# Substitutions in a nanobody designed against a YdaT family toxin

The target was the toxin YdaT family protein from Serratia fonticola.

Target sequence: MEFKHEELCAELEGWAAKAGWKLVTEKITAQHVARGGVLLKSLGGVTNADEFDRTLGYNKLFIQRSFREDSAVYRNKAKLLADAVLSALPAESREKLINPKSVNYLAAMAIRDFSVAITAVLLGCGDAAQKLNRVTDAVHALIPITQQLIS

Starting nanobody, numbered sequentially: QVQLQESGGGLVQPGGSLRLSCAASGDITSDTDFGWYRQAPGHQRELVAVKTGESYSGYTESVKGRFTISRDNARKMVYLQMNSLKPEDTAVYYCNAEVYSGSFWDARADDYWGQGTQVTVSS

Computed backbone of the complex, before any changes:
Amino acid sequence: MEFKHEELCAELEGWAAKAGWKLVTEKITAQHVARGGVLLKSLGGVTNADEFDRTLGYNKLFIQRSFREDSAVYRNKAKLLADAVLSALPAESREKLINPKSVNYLAAMAIRDFSVAITAVLLGCGDAAQKLNRVTDAVHALIPITQQLIS
Amino acid sequence: QVQLQESGGGLVQPGGSLRLSCAASGDITSDTDFGWYRQAPGHQRELVAVKTGESYSGYTESVKGRFTISRDNARKMVYLQMNSLKPEDTAVYYCNAEVYSGSFWDARADDYWGQGTQVTVSS
């Protein structure tokens, strides 16, 4: 399965927004170094706290520029990091990129959207209708997959 | 700050070789990364080769196996050895330095560019 660069960028930024760039940078660095990569600096040999923080800052900015700058320069750097990013991503994000129309992925999203929407209804949240619309969208995404049993 | 001066460009026949040099001066650190980029008329500047630290050399696919980037820290020089040159390699070649500074929360990178050196590959 293949995915577009823009889809990988979106999953990376969504992950960083939820988990914070410190964790994201650490996990991507670990994957890159484990794959023999040297674009990002290893954190494992660093014993000085200031040096660790500086190294993490270097790696963070390298990753951010590689995936945020819209030019051939940074697109090529992002290609060199892509496998490490994909491996470091949460499993749900990785599944979305590799198998975006799989029954398992779509069903998991529908279950999550339903749980969130019902909670919003029970609590009387002002955005409950919006959350219910997401459930409707999730169900609509699943229907074609059940119908593909008949070509 | 950082100043970069390229040299070694010129006119060469297909299949020929050239060696580009980039003399760096100023506030170069161990966190400084170097690269070679090229720009043909009407096109965006594109990555050719990157030298991250002492051990990693990365190349765009079209030059892999033909071009070699190297770094001499003692002389503050960066080189691009270009072999098996093709007409599509014709461009102005720029040396780049990315100088990283700061800590995690205030990290920044500053880009420095040379003026470029023309490489022309024609029969």

All structures and binding effects described here came from computation, not experiment.

## Trial 1: S55L

The binder's Ser55, in CDR2, grazed target Val38. With S55L the ranking was essentially unchanged, and the starting design remained the incumbent. Leucine made fuller contact with Val38, without evident benefit.

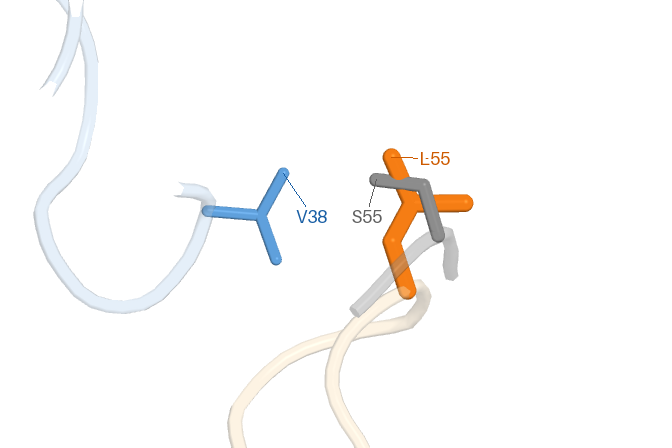
S55L beside target Val38, with the old side chain gray, the new one orange and the target blue. Throughout, dashed lines are the polar contacts of just the one model drawn; only those that persist from model to model count as bonds in the text.

## Trial 2: D31N, T52V, S55L, A109V

Asp31 in CDR1 formed a salt bridge with target Lys41. Thr52 and Ser55 in CDR2 met target Leu39 and Val38, respectively, and Ala109 in CDR3 touched target Arg65. The combination ranked far higher and became the incumbent.

Asn31 hydrogen-bonded to target Lys41, as did the binder's Ser30 backbone, and rested against target Tyr58. Val52 additionally reached target Phe62, Val109 added target Leu61, and Leu55 covered target Val38. The binder's Glu98 also settled against target Tyr74. Fuller nonpolar contact probably helped, though this trial isolated no single substitution.

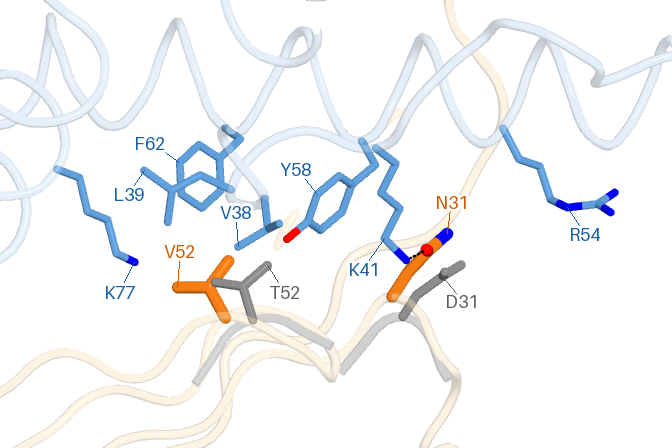
T52V and D31N near target Leu39, Lys41, Tyr58 and Phe62.

## Trial 3: D33N, G53S, Y56H, Y100R

Asp33 in CDR1 hydrogen-bonded to target Tyr58, which the binder's Gly53 skimmed. Tyr56 in CDR2 lay against target Val38, Leu39 and Leu80, and Tyr100 in CDR3 against target Tyr58, Leu61 and Phe62. The set was computed to be strongly unfavorable. No reliable binding geometry emerged, perhaps because more polar residues replaced tyrosines on largely hydrophobic surfaces.

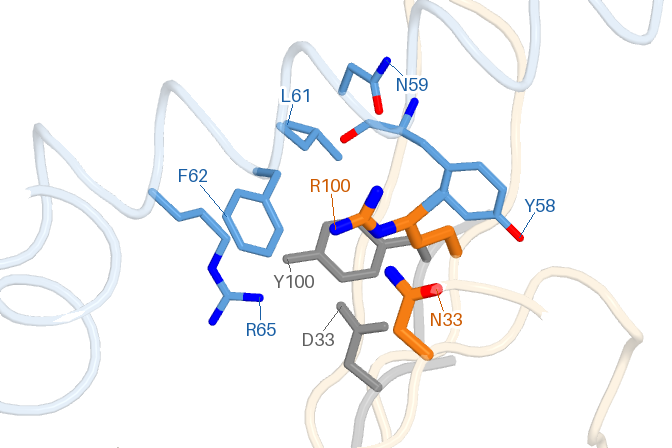
Y100R and D33N near target Tyr58, Leu61, Phe62 and Arg65.

## Trial 4: G102L

Gly102 in CDR3 made only glancing contact with target Arg54. G102L was predicted to weaken binding greatly. The binder could not be placed with confidence; leucine may have crowded the interface or disfavored a loop shape accessible to glycine.

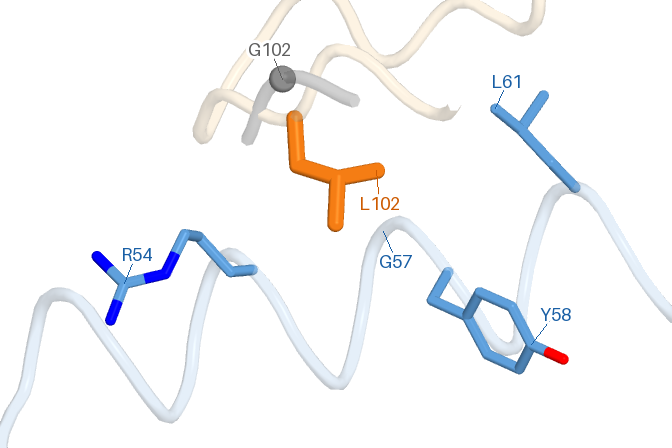
G102L near target Arg54, Gly57, Tyr58 and Leu61.

## Trial 5: L55I

The incumbent's Leu55 rested on target Val38. L55I ranked lower. Isoleucine touched the same residue, so the contacts did not explain the drop.

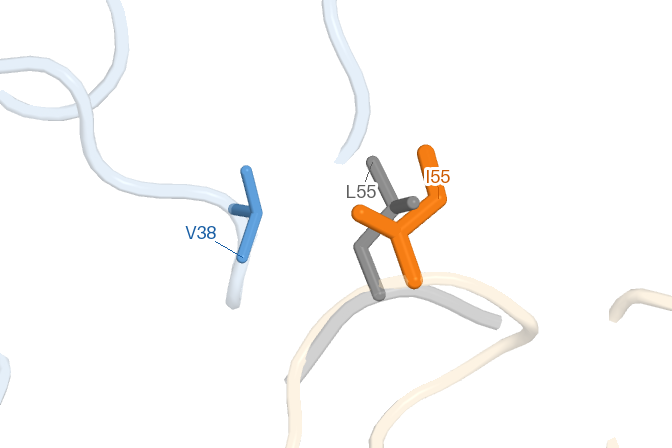
L55I beside target Val38.

## Trial 6: L55S

L55S returned the leucine facing target Val38 to the original serine. The reversion was computed to be unfavorable. Serine still met Val38, but the binder's Glu98 lost its packing against target Tyr74. Leucine therefore appeared useful alongside the other trial 2 substitutions, despite being neutral alone.

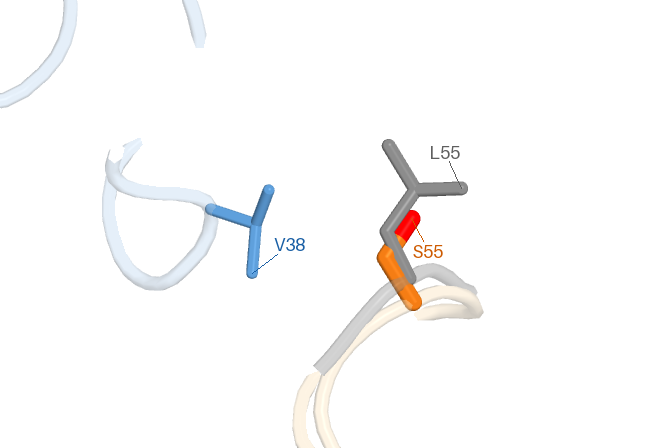
L55S beside target Val38.

## Trial 7: V109P

The binder's Val109 sat against target Leu61 and Arg65. Proline there ranked far below the incumbent. The complex was too uncertain to assign contacts, possibly because proline's restricted backbone distorted CDR3.

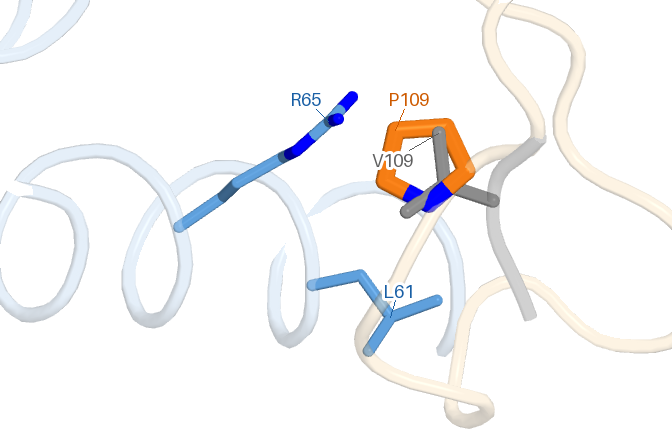
V109P laid onto the earlier design's pose, near target Leu61 and Arg65.

## Trial 8: Y56K

The binder's Tyr56 spanned target Val38, Leu39 and Leu80. Much weaker binding was predicted for Y56K. Lysine retained only Val38, and binder residues Ser30, Glu98 and Tyr100 lost interactions with target Lys41, Tyr74 and Phe62, respectively. A flexible, charged chain was probably a poor cover for this hydrophobic patch.

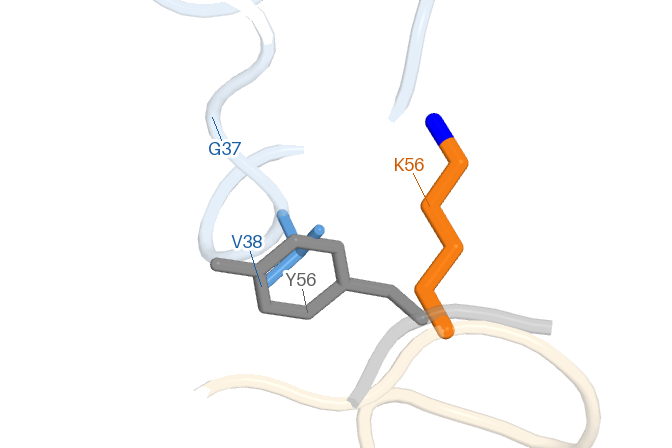
Y56K near target Gly37 and Val38, with the old binder laid onto the new pose.

## Trial 9: N31Y, D33G, Y56M, Y100T

The binder's Asn31 and Asp33 hydrogen-bonded to target Lys41 and Tyr58, while its Tyr56 and Tyr100 covered the patches around target Leu39 and Leu61. This variant ranked far lower.

Tyr31 spread over target Lys41, Arg54, Thr55 and Tyr58 without the hydrogen bond, and Gly33 made no lasting contact. Met56 kept only target Val38, and Thr100 only target Tyr58. These losses apparently outweighed any gain at position 31.

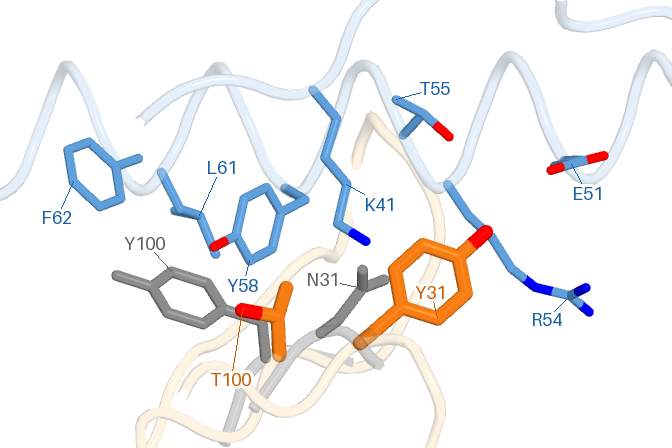
N31Y and Y100T near target Lys41, Arg54, Tyr58 and Leu61.

## Trial 10: F104Y

Phe104 in CDR3 nestled among target Trp21, Lys22, Leu56 and Lys60, its backbone hydrogen-bonded to target Asp53 and Lys60. F104Y was computed to be about neutral and was not kept. Tyrosine preserved those interactions and added a hydrogen bond to the target's Lys22 backbone, which may only have repaid the cost of removing water from the hydroxyl.

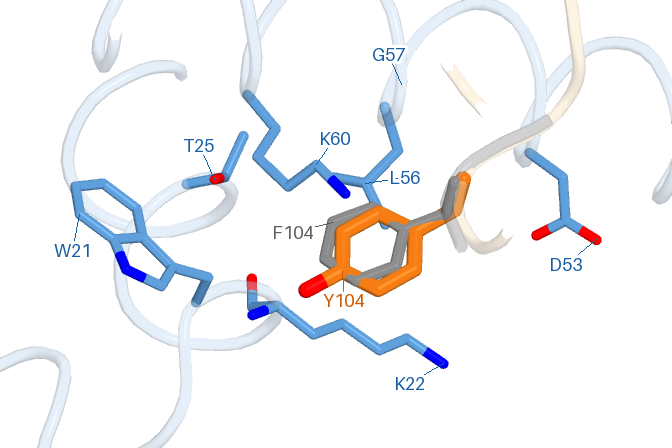
F104Y among target Trp21, Lys22, Leu56 and Lys60.

## Trial 11: F104P

F104P replaced the same ring, in the pocket lined by target Trp21 and Leu56. It was predicted to weaken binding sharply. No dependable placement was found. Proline lacks both an aromatic ring and a backbone NH, so packing and hydrogen bonding may both have suffered.

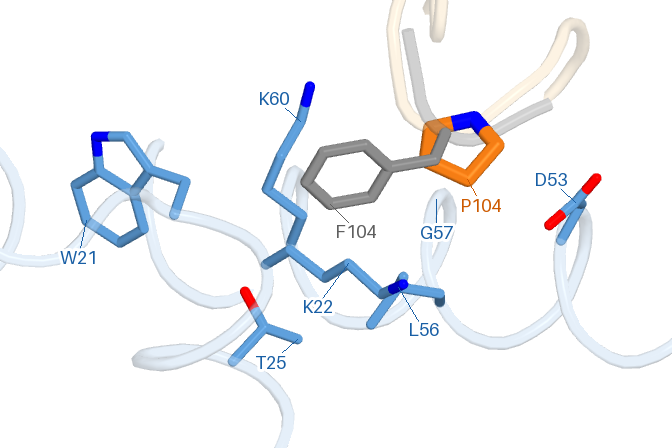
F104P among target Trp21, Asp53, Leu56 and Lys60.

## Trial 12: Y100I, S103K, F104N, V109Q

Within CDR3, Tyr100 and Val109 shared target Leu61, Ser103 touched target Asp53, and Phe104 occupied the target's Trp21 pocket. Together the substitutions were computed to be highly unfavorable. The bound arrangement was unresolved. Losing so much nonpolar surface was a plausible cause, but individual effects could not be separated.

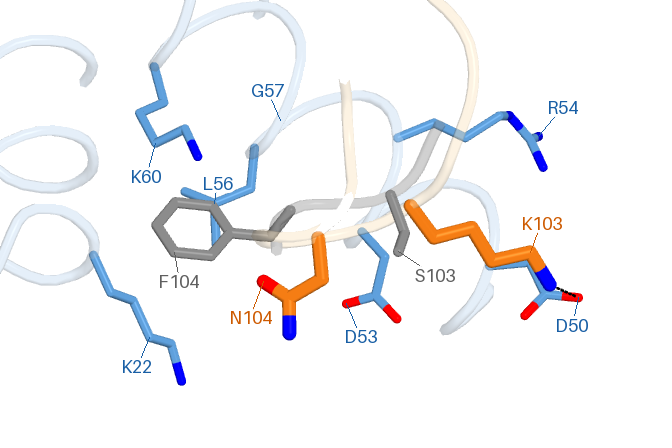
F104N and S103K near target Lys22, Asp53, Leu56 and Lys60.

## Trial 13: Y100L

The binder's Tyr100 contacted target Tyr58, Leu61 and Phe62. Y100L alone ranked far lower. It gave no trustworthy complex, suggesting that hydrophobicity was insufficient without tyrosine's broad, flat ring.

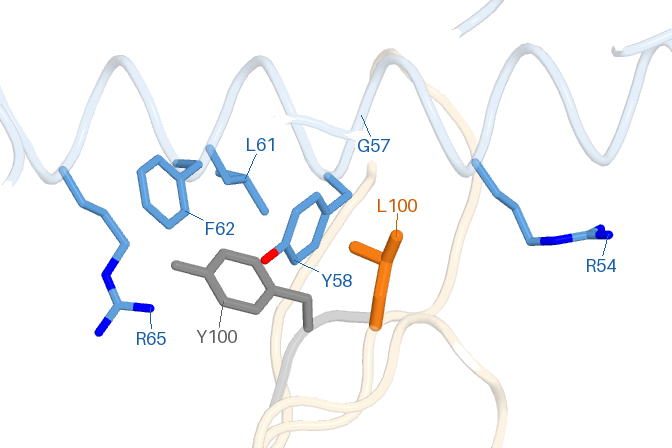
Y100L near target Tyr58, Leu61 and Phe62.

## Trial 14: G102M

G102M added a flexible side chain where the binder's glycine brushed target Arg54. The computed effect was strongly unfavorable. As with leucine, the binding mode was uncertain, again pointing to limited room or a need for glycine's backbone freedom.

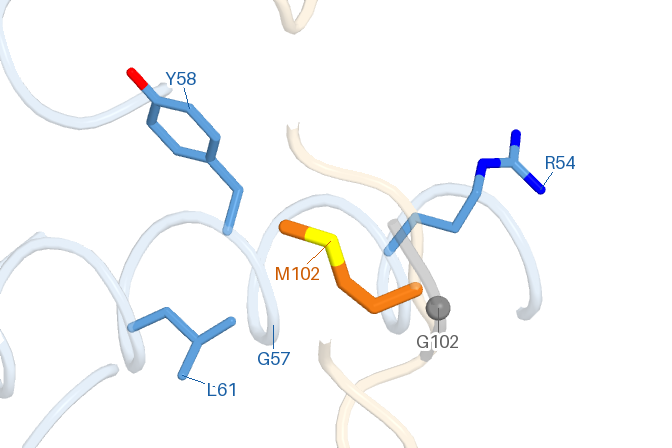
G102M near target Arg54, Gly57, Tyr58 and Leu61.

## Trial 15: V52L

The binder's Val52 fitted against target Leu39 and Phe62. V52L fell far in the ranking. Leucine kept both and reached target Lys77, but binder residues Asp33 and Glu98 lost packing against target Tyr58 and Tyr74, respectively. The longer chain may have wedged neighboring surfaces apart.

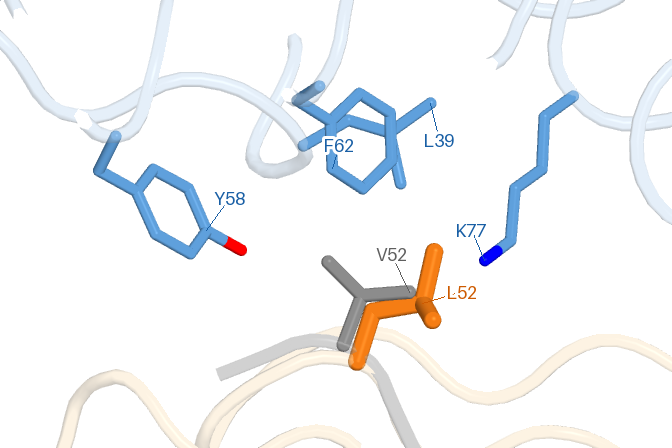
V52L near target Leu39, Tyr58, Phe62 and Lys77.

## Trial 16: S30Y, D33Y, V52I, Y56M

The binder's Ser30 backbone and Asp33 hydrogen-bonded to target Lys41 and Tyr58, respectively, while its Val52 and Tyr56 shared target Leu39. The set was predicted to weaken binding greatly.

Tyr30 only skimmed target Arg54, while Tyr33, Ile52 and Met56 all met target Lys41. Framework residues Tyr37, Gln44 and Arg45 gained contacts, but binder Leu47 and Leu55 lost theirs, and binder Glu98 lost its salt bridge to target Arg65. The pattern suggested that the whole nanobody had shifted.

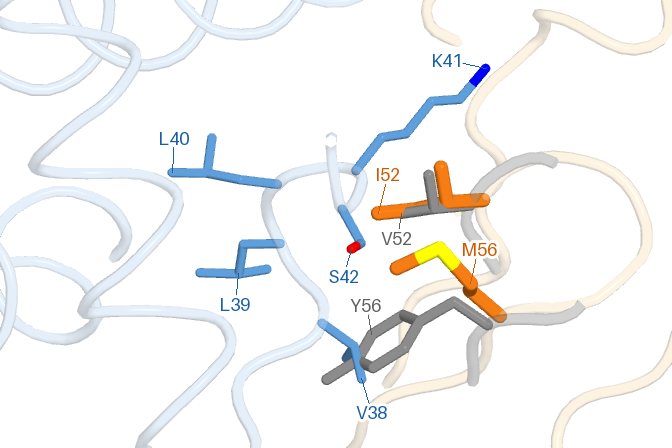
V52I and Y56M near target Val38, Leu39 and Lys41, with the old binder laid onto the new pose.

## Trial 17: Y56H

Y56H exchanged the ring covering target Val38, Leu39 and Leu80 for another aromatic ring. It ranked far below the incumbent. Histidine held only Leu39, and the binder's Glu98 lost packing against target Tyr74. The imidazole was probably too small and polar for this patch.

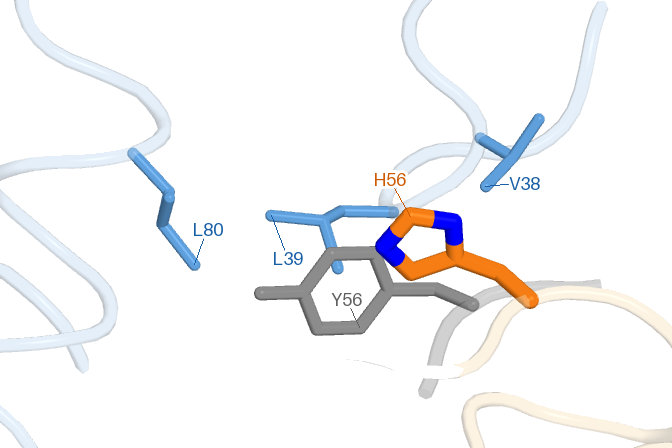
Y56H near target Val38, Leu39 and Leu80.

## Trial 18: F34Y

Phe34 in CDR1 had no persistent contact with the target. F34Y was computed to be favorable and became the incumbent. Tyr34 had no such contact either, leaving the gain unexplained, although indirect support of the binding loops was possible.

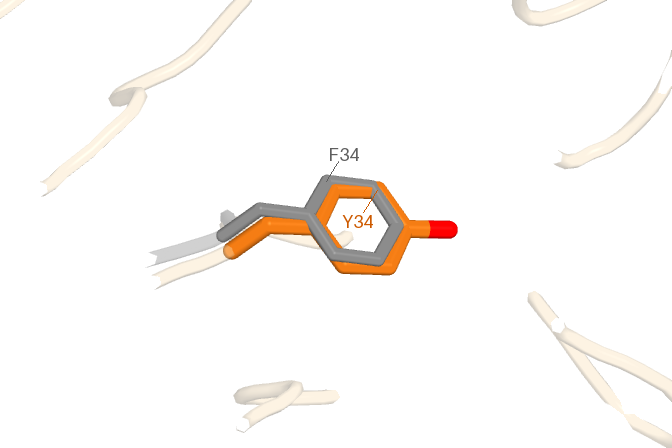
F34Y, with no target residue close enough to be drawn.

## The final design and what the target wanted

The best design carried D31N, F34Y, T52V, S55L and A109V. It ranked far higher than the start, with a confidently predicted interface.

Final sequence: QVQLQESGGGLVQPGGSLRLSCAASGDITSNTDYGWYRQAPGHQRELVAVKVGELYSGYTESVKGRFTISRDNARKMVYLQMNSLKPEDTAVYYCNAEVYSGSFWDARVDDYWGQGTQVTVSS

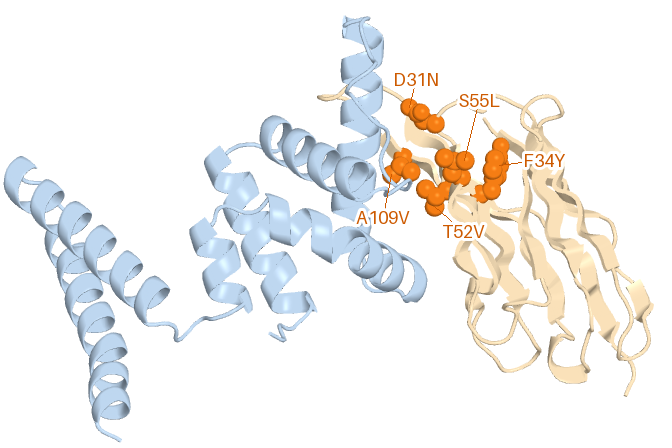
The final complex, with the target pale blue, the binder pale orange and side chains that differ from the start as orange spheres.

The predictions favored large aromatic side chains at three binder positions: Tyr56 over target Val38, Leu39 and Leu80; Tyr100 against target Tyr58, Leu61 and Phe62; and phenylalanine or tyrosine at 104 in the target's Trp21 pocket. Around them, the preferred combination had compact valines at 52 and 109 and leucine at 55. Tyrosine was favored at 34, apparently indirectly.

Polar contacts completed the modelled interface. Binder Asn31 and Asp33 hydrogen-bonded to target Lys41 and Tyr58. The binder's acidic Glu98 and Asp111, neither of which was varied, paired with target Arg65, and Glu98 also with target Lys77.

The predictions disfavored bulk in place of binder Gly102, proline at 104 or 109, leucine at 52 or 100, isoleucine or serine at 55, and lysine or histidine at 56. They favored keeping the aromatic anchors and fitting their neighbors closely over simply reaching more target residues.